Substitutions in a nanobody against a probable acyl carrier protein

The target is a probable acyl carrier protein, or possibly one domain of it. The site is a largely helical surface toward its C-terminal end, together with nearby loops, and the binder is a 118-residue nanobody. Nothing here has been tested at the bench: all structures and binding outcomes are computed predictions.

Target sequence: MTDQQLDYQVTVEELSALMKRTAGVHVDPVTLRQQADDGFDTFGLDSLGLLGIVAELEKRYGLGLPEQAERCKTPADFLALVNGALKTGV

Starting nanobody sequence: QVQLVESGGGLVQAGGSLRLSCAASGSSISTYAMGWYRQAPGKQRDFLAVILRSGGTAYADSVKGRFTISRDNAKNTAYLQMNSLKVEDTAVYYCAAWGRRDYSLAYWGQGTQVTVSS

Here is the predicted structure of the unmutated complex.
Amino acid sequence: MTDQQLDYQVTVEELSALMKRTAGVHVDPVTLRQQADDGFDTFGLDSLGLLGIVAELEKRYGLGLPEQAERCKTPADFLALVNGALKTGV
Amino acid sequence: QVQLVESGGGLVQAGGSLRLSCAASGSSISTYAMGWYRQAPGKQRDFLAVILRSGGTAYADSVKGRFTISRDNAKNTAYLQMNSLKVEDTAVYYCAAWGRRDYSLAYWGQGTQVTVSS
């Protein structure tokens, strides 16, 4: 187990696109990466918008994400939780 | 870059407990989310638990209520407390870390064997 890159990964770019497409929230990926510890609310994404993003990801990857995903306050926490769950190939 | 070394594995009777440690070096774990996984022979690696930089946690249903992930940033170490162990918990256990800037890559430890006997 020296270098393992599993088959899924939600990138900052993908999250930026989902925020735009699913919730109408515009934040470019560079800003999102630099400010990933800021709350989703500072970018204008509310809890309903985050639920929509989770639903879209569950549909895309064909699996259920941990319930805590929809309660993440920051992009950094969200990406870490989602990608952690995805690395198991569930 | 962070290097991770798991310890605390071993042989334990069913119903028993073990605490696994994941000691980190090279970087502070305060900037990483930390996770625990396991792999039994011939099976896929299974997600068990994650602890976020913020302290939030999530668990796989198979271990919820029995396993607890924690971190001690001052000791640069993550832990997995495993209670009520079952024979089916027998596996190699791995810790992993994700940096805030590169969520597509995880850093993995080499694993520690846990064997649960009936």

Residues are numbered sequentially along each chain, not by an antibody scheme. Each mutant is compared with the parent, meaning the best design so far, which at first is the starting nanobody.

Q: What happens when the nanobody carries Ser54Asn, in CDR2?

A: The substitution is predicted to be damaging. Ser54 hydrogen-bonds to the target's Asp77, whereas the mutant cannot be placed reliably on the target. Asparagine can also donate a hydrogen bond, so the length and geometry of the donor probably matter.

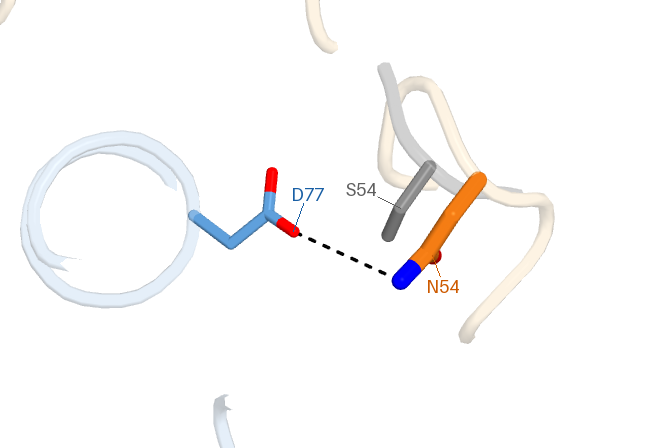
Ser54Asn near the target's Asp77, with the old side chain gray, the new one orange and target residues blue. Dashes in these pictures mark polar contacts in a single prediction; the text goes by what most predictions agree on, which may be fewer bonds.

Q: How does Leu52Gly in CDR2, combined with Tyr103Arg in CDR3, fare?

A: The modelled interaction gets weaker. In the parent, Leu52 rests against the target's Asp77 and Leu81, and Tyr103 against its Val12, Ala76 and Leu79. The mutant has no dependable binding mode. Removing one nonpolar side chain and putting a charge beside a greasy patch could each be costly, and their effects cannot be separated.

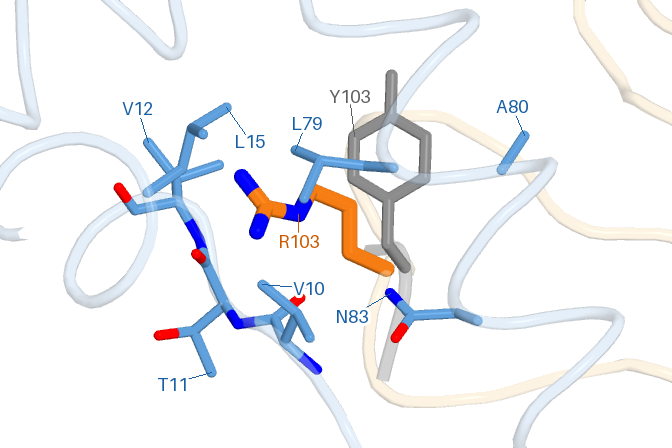
Tyr103Arg laid onto the parent's pose, near target residues including Val12, Leu79, Ala80 and Asn83.

Q: What about Ala58Leu in CDR2 with Leu105Ala in CDR3?

A: This pair is predicted to be damaging. Ala58 lies against the target's Pro66 and Leu81, Leu105 makes no lasting contact, and the mutant's placement is uncertain. Leucine might shift how CDR2 sits, or Leu105 might support CDR3 from within.

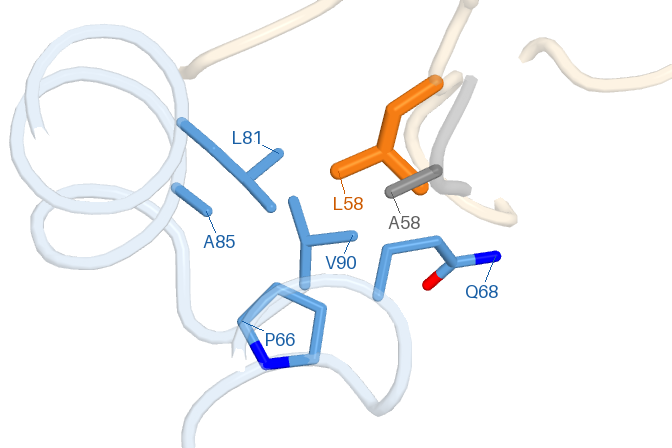
Ala58Leu with target residues including Pro66, Gln68 and Leu81.

Q: What does Ser104Pro do in CDR3?

A: It weakens the modelled interaction. Ser104 touches the target's Gln9, and no trustworthy complex emerges with proline. Proline restricts the backbone and removes its amide hydrogen, which may disturb the loop beside Tyr103.

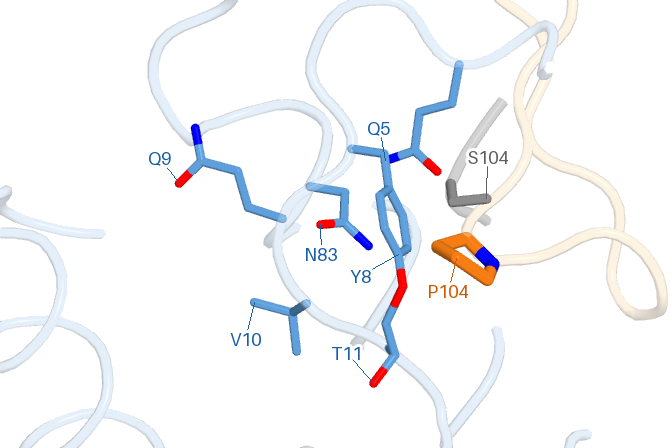
Ser104Pro with target residues including Tyr8, Gln9 and Val10.

Q: How does Leu52Ile, in CDR2, compare with the parent?

A: Isoleucine is predicted to be damaging. Leucine's fit against the target's Asp77 and Leu81 gives way to an unresolved binding mode. The two side chains are equal in size and both nonpolar, but isoleucine branches closer to the backbone, so shape seems to count here.

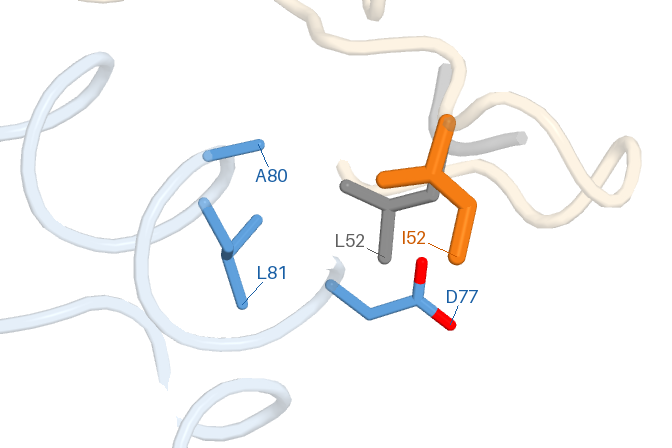
Leu52Ile with the target's Asp77, Ala80 and Leu81.

Q: What is the effect of Ser54Phe in CDR2?

A: The modelled interaction gets weaker, and the mutant has no clear placement. Phenylalanine cannot replace serine's hydrogen bond to the target's Asp77. As with asparagine, a larger group seems to suit this spot less well than a small hydroxyl.

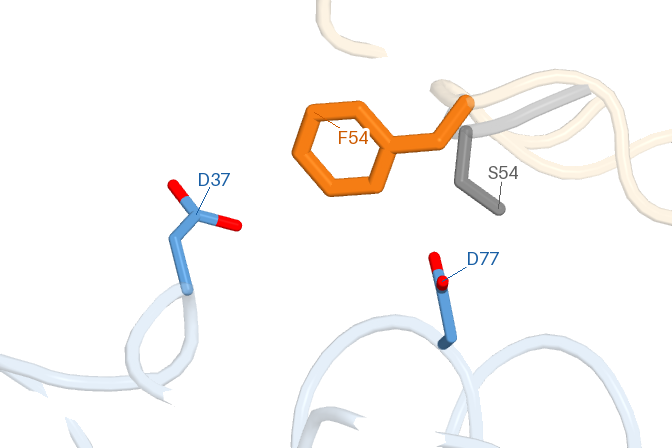
Ser54Phe laid onto the parent's pose, with the target's Asp37 and Asp77.

Q: What follows from Ala58Gly in CDR2?

A: The substitution is predicted to be advantageous. Alanine presses against the target's Pro66 and Leu81, while glycine only grazes Pro66 and Gln68. The gains lie in CDR3: Trp98 hydrogen-bonds to the backbone of the target's Ala80, and Tyr103 meets Asn83 and forms a backbone hydrogen bond to Lys87. Tyr103 leaves Ala76, and the nanobody's Arg53 loses its salt bridge to Asp37. Removing a methyl group may let the whole nanobody settle differently. This mutant becomes the parent.

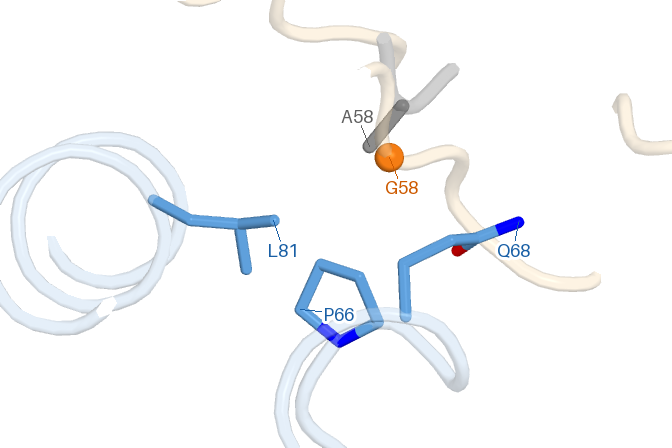
Ala58Gly with the target's Pro66, Gln68 and Leu81.

Q: What does Leu52Tyr, in CDR2, do to this parent?

A: The modelled interaction gets much weaker. Leu52 now nestles against the target's Asp77, Ala80 and Leu81, but the tyrosine mutant cannot be positioned with confidence. A long, flat ring probably fits this stretch of helix poorly, in keeping with the shape preference suggested by isoleucine.

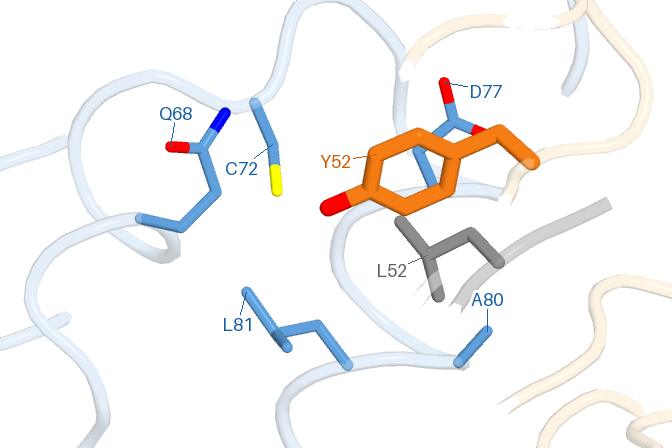
Leu52Tyr with target residues including Asp77, Ala80 and Leu81.

Q: How does Ser54Asp in CDR2 fare together with Arg101Ile in CDR3?

A: The combination is predicted to be severely damaging. In the parent, Ser54 bonds to the target's Asp77, while Arg101 hydrogen-bonds to the backbone of Arg33 and pairs with Asp37. The mutant yields no reliable complex. Aspartate would face a like charge at Asp77, a plausible cause, but neither substitution is isolated.

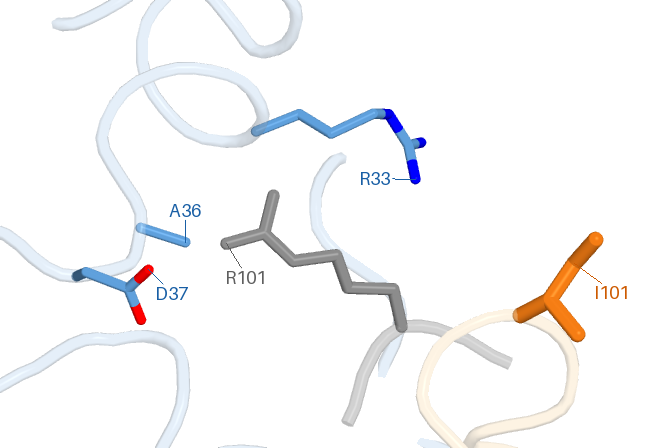
Arg101Ile laid onto the parent's pose, with the target's Arg33, Ala36 and Asp37.

Q: And Ser54Tyr in CDR2 with Tyr103Asn in CDR3?

A: Here the modelled interaction gets far weaker, and the binding mode is undetermined. Besides changing the partner of the target's Asp77, the mutant removes a ring that lies across its Gln9, Leu79, Ala80 and Asn83. Tyrosine may hold its hydroxyl too far out at position 54, and asparagine may cover too little surface at 103.

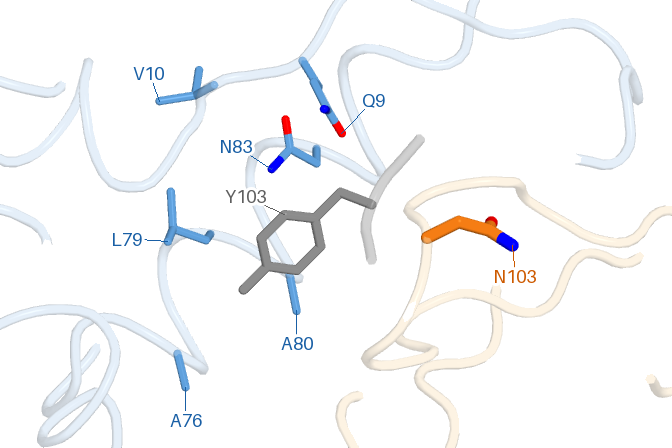
Tyr103Asn laid onto the parent's pose, near target residues including Gln9, Leu79, Ala80 and Asn83.

Q: What comes of Tyr107Gln in CDR3?

A: It is predicted to be damaging. Neither side chain keeps in contact with the target, yet Trp98 loses its hydrogen bond to the target's Ala80, and Tyr103 gives up Asn83 and Lys87 while returning to Ala76. These losses undo the contacts gained with Gly58, suggesting that Tyr107 helps hold CDR3 in shape.

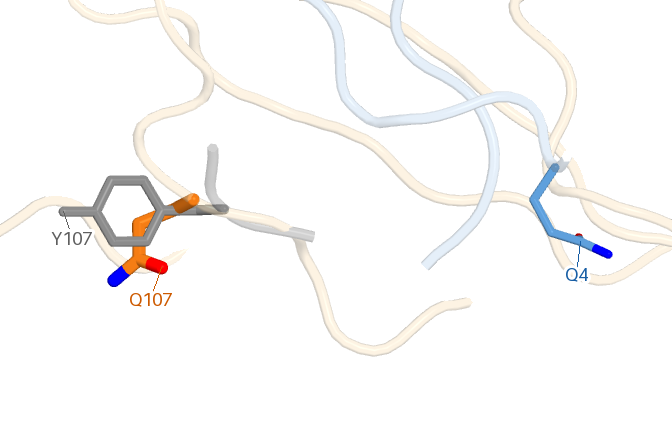
Tyr107Gln with the target's Gln4.

Q: What is the result of Gly58Ser in CDR2?

A: The modelled interaction weakens sharply. Glycine just brushes the target's Pro66 and Gln68, and with serine the nanobody has no well-defined placement. Such light contacts do not explain so large a loss, though glycine's backbone freedom may be involved.

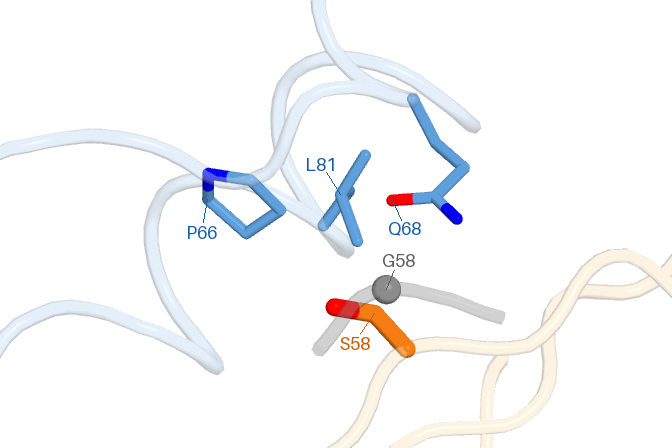
Gly58Ser with the target's Pro66, Gln68 and Leu81.

Q: How does Ala106Leu, in CDR3, turn out?

A: Leucine is predicted to be highly damaging. Ala106 sits against the target's Lys87, and the mutant gives no credible arrangement. Since the nanobody's Trp98 and Tyr103 also meet Lys87, extra bulk may crowd several contacts at once.

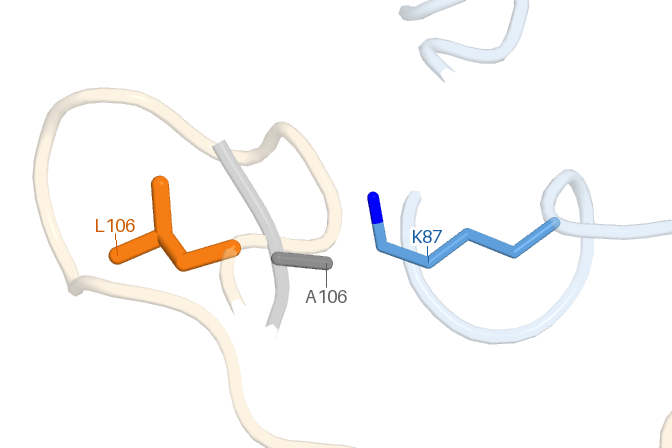
Ala106Leu laid onto the parent's pose, with the target's Lys87.

Q: What does Arg101Leu do in CDR3?

A: The modelled interaction gets much stronger. Arginine's hydrogen bond to the target's Arg33 backbone and its salt bridge to Asp37 are replaced by leucine's contacts with Val12, Ala36 and Ala76. Meanwhile the nanobody's Arg53 regains its salt bridge to Asp37. Covering this nonpolar patch appears to be worth more than arginine's polar bonds, which are made in competition with water. The earlier isoleucine came with Ser54Asp, so it is no clean test of a nonpolar residue here. The Leu101 mutant is the new parent.

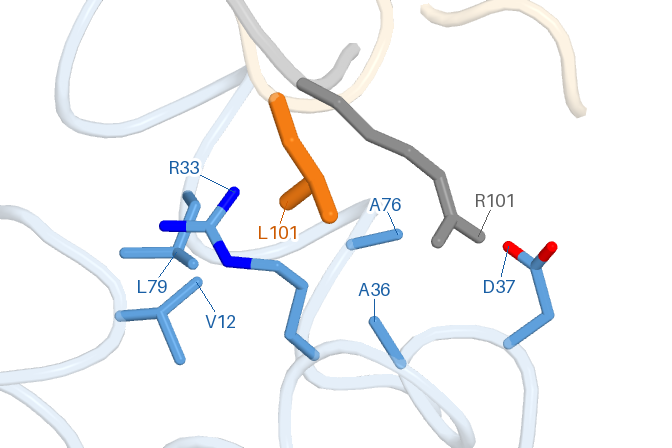
Arg101Leu with target residues including Val12, Arg33, Ala36, Asp37 and Ala76.

Q: What about Gly58Trp in CDR2 with Trp98Glu in CDR3?

A: Together they are predicted to be damaging. Trp58 makes fuller contact with the target's Pro66, Gln68 and Leu81, so a large residue can be accommodated there. Glu98 forms a salt bridge with the target's Lys87, but gives up tryptophan's hydrogen bond to Ala80 and its packing against Gly84 and Lys87. The nanobody's Tyr37 gains contact with Gly84, while its Phe47, Leu52 and Arg100 each lose a packing contact, and its Asp61 approaches the like-charged Glu67 of the target. The new contacts apparently fail to repay the losses, though neither substitution can be blamed alone.

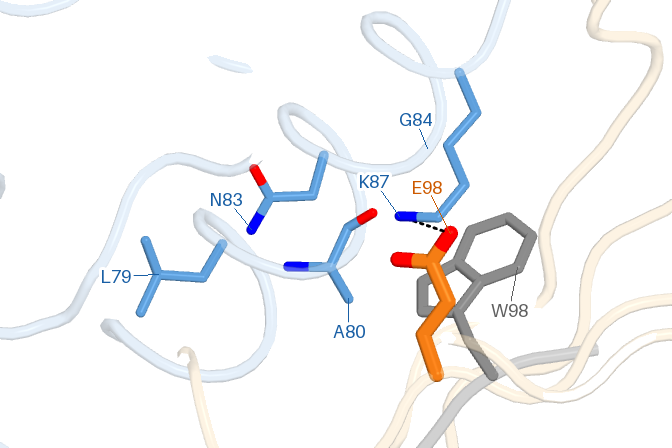
Trp98Glu with target residues including Ala80, Gly84 and Lys87.

Q: How do Arg53Glu and Tyr59Ile, both in CDR2, fare together?

A: The pair is predicted to be advantageous. Arg53's salt bridge to the target's Asp37 disappears, and Glu53 finds no regular partner. Tyr59 skims the target's Pro66, while Ile59 skims Pro66 and Gln68. Elsewhere, the nanobody's Gln44, Arg100 and Ala106 lose packing against Gly89, Asp37 and Lys87 respectively, and its Asp61 comes near Glu67. These contacts do not account for the gain, and neither substitution can take the credit alone. Both are carried into the parent.

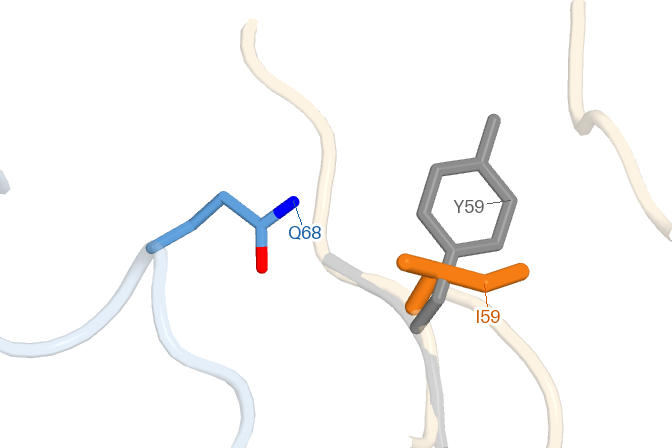
Tyr59Ile with the target's Gln68.

Q: What is the effect of Ser104Thr in CDR3?

A: It is predicted to be tolerated, leaving the modelled interaction about the same. Both residues touch the target's Gln9 only lightly, and the nanobody's Gln44 recovers contact with Gly89. Unlike proline, threonine keeps the hydroxyl and the backbone amide hydrogen, which may preserve the loop. The parent keeps Ser104.

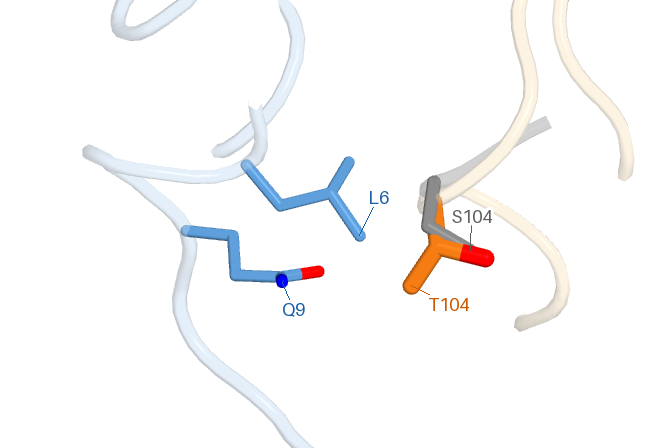
Ser104Thr with the target's Leu6 and Gln9.

The best design overall carries Arg53Glu, Ala58Gly, Tyr59Ile and Arg101Leu. Its modelled interaction is far stronger than that of the starting nanobody, and its interface is predicted with confidence.

Final sequence: QVQLVESGGGLVQAGGSLRLSCAASGSSISTYAMGWYRQAPGKQRDFLAVILESGGTGIADSVKGRFTISRDNAKNTAYLQMNSLKVEDTAVYYCAAWGRLDYSLAYWGQGTQVTVSS

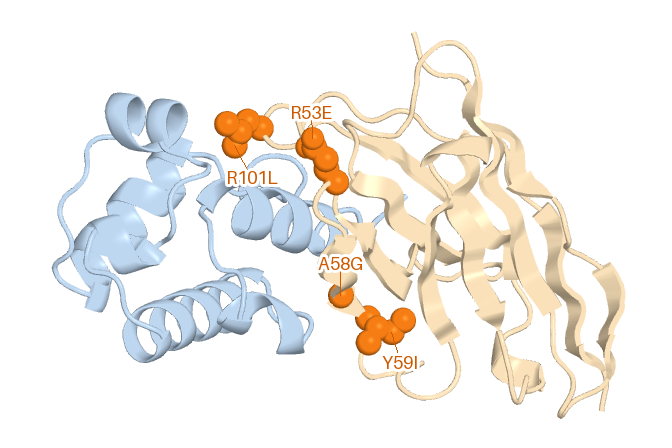
The whole final complex, with the target pale blue, the nanobody pale orange and the side chains that differ from the start as orange spheres.

The predictions favor a binder that covers the target's helix from Ala76 to Ala85 and holds the tail beyond it. In CDR2, that means Val50 and a leucine at 52 against the target's Leu81, a small hydroxyl at 54 for its Asp77, and glycine at 58. In CDR3, it means tryptophan at 98 against Ala80, Gly84 and Lys87, a nonpolar leucine at 101 on Ala36 and Ala76, and an aromatic ring at 103 across Thr11, Leu79 and Asn83. Framework residues Tyr37, Arg45, Phe47 and Trp108 hold the end of the helix and the tail, while Arg100 and Lys64 pair with the target's Asp37 and Glu67.

The predictions argue against reshaping Leu52, enlarging Ser54 or Ala106, and placing serine at 58 or proline at 104. They also favor keeping Tyr107, although it makes no steady contact with the target. Salt bridges alone are a poor guide here, since the ones made by Arg53 and Arg101 are both absent from the design with the strongest predicted binding.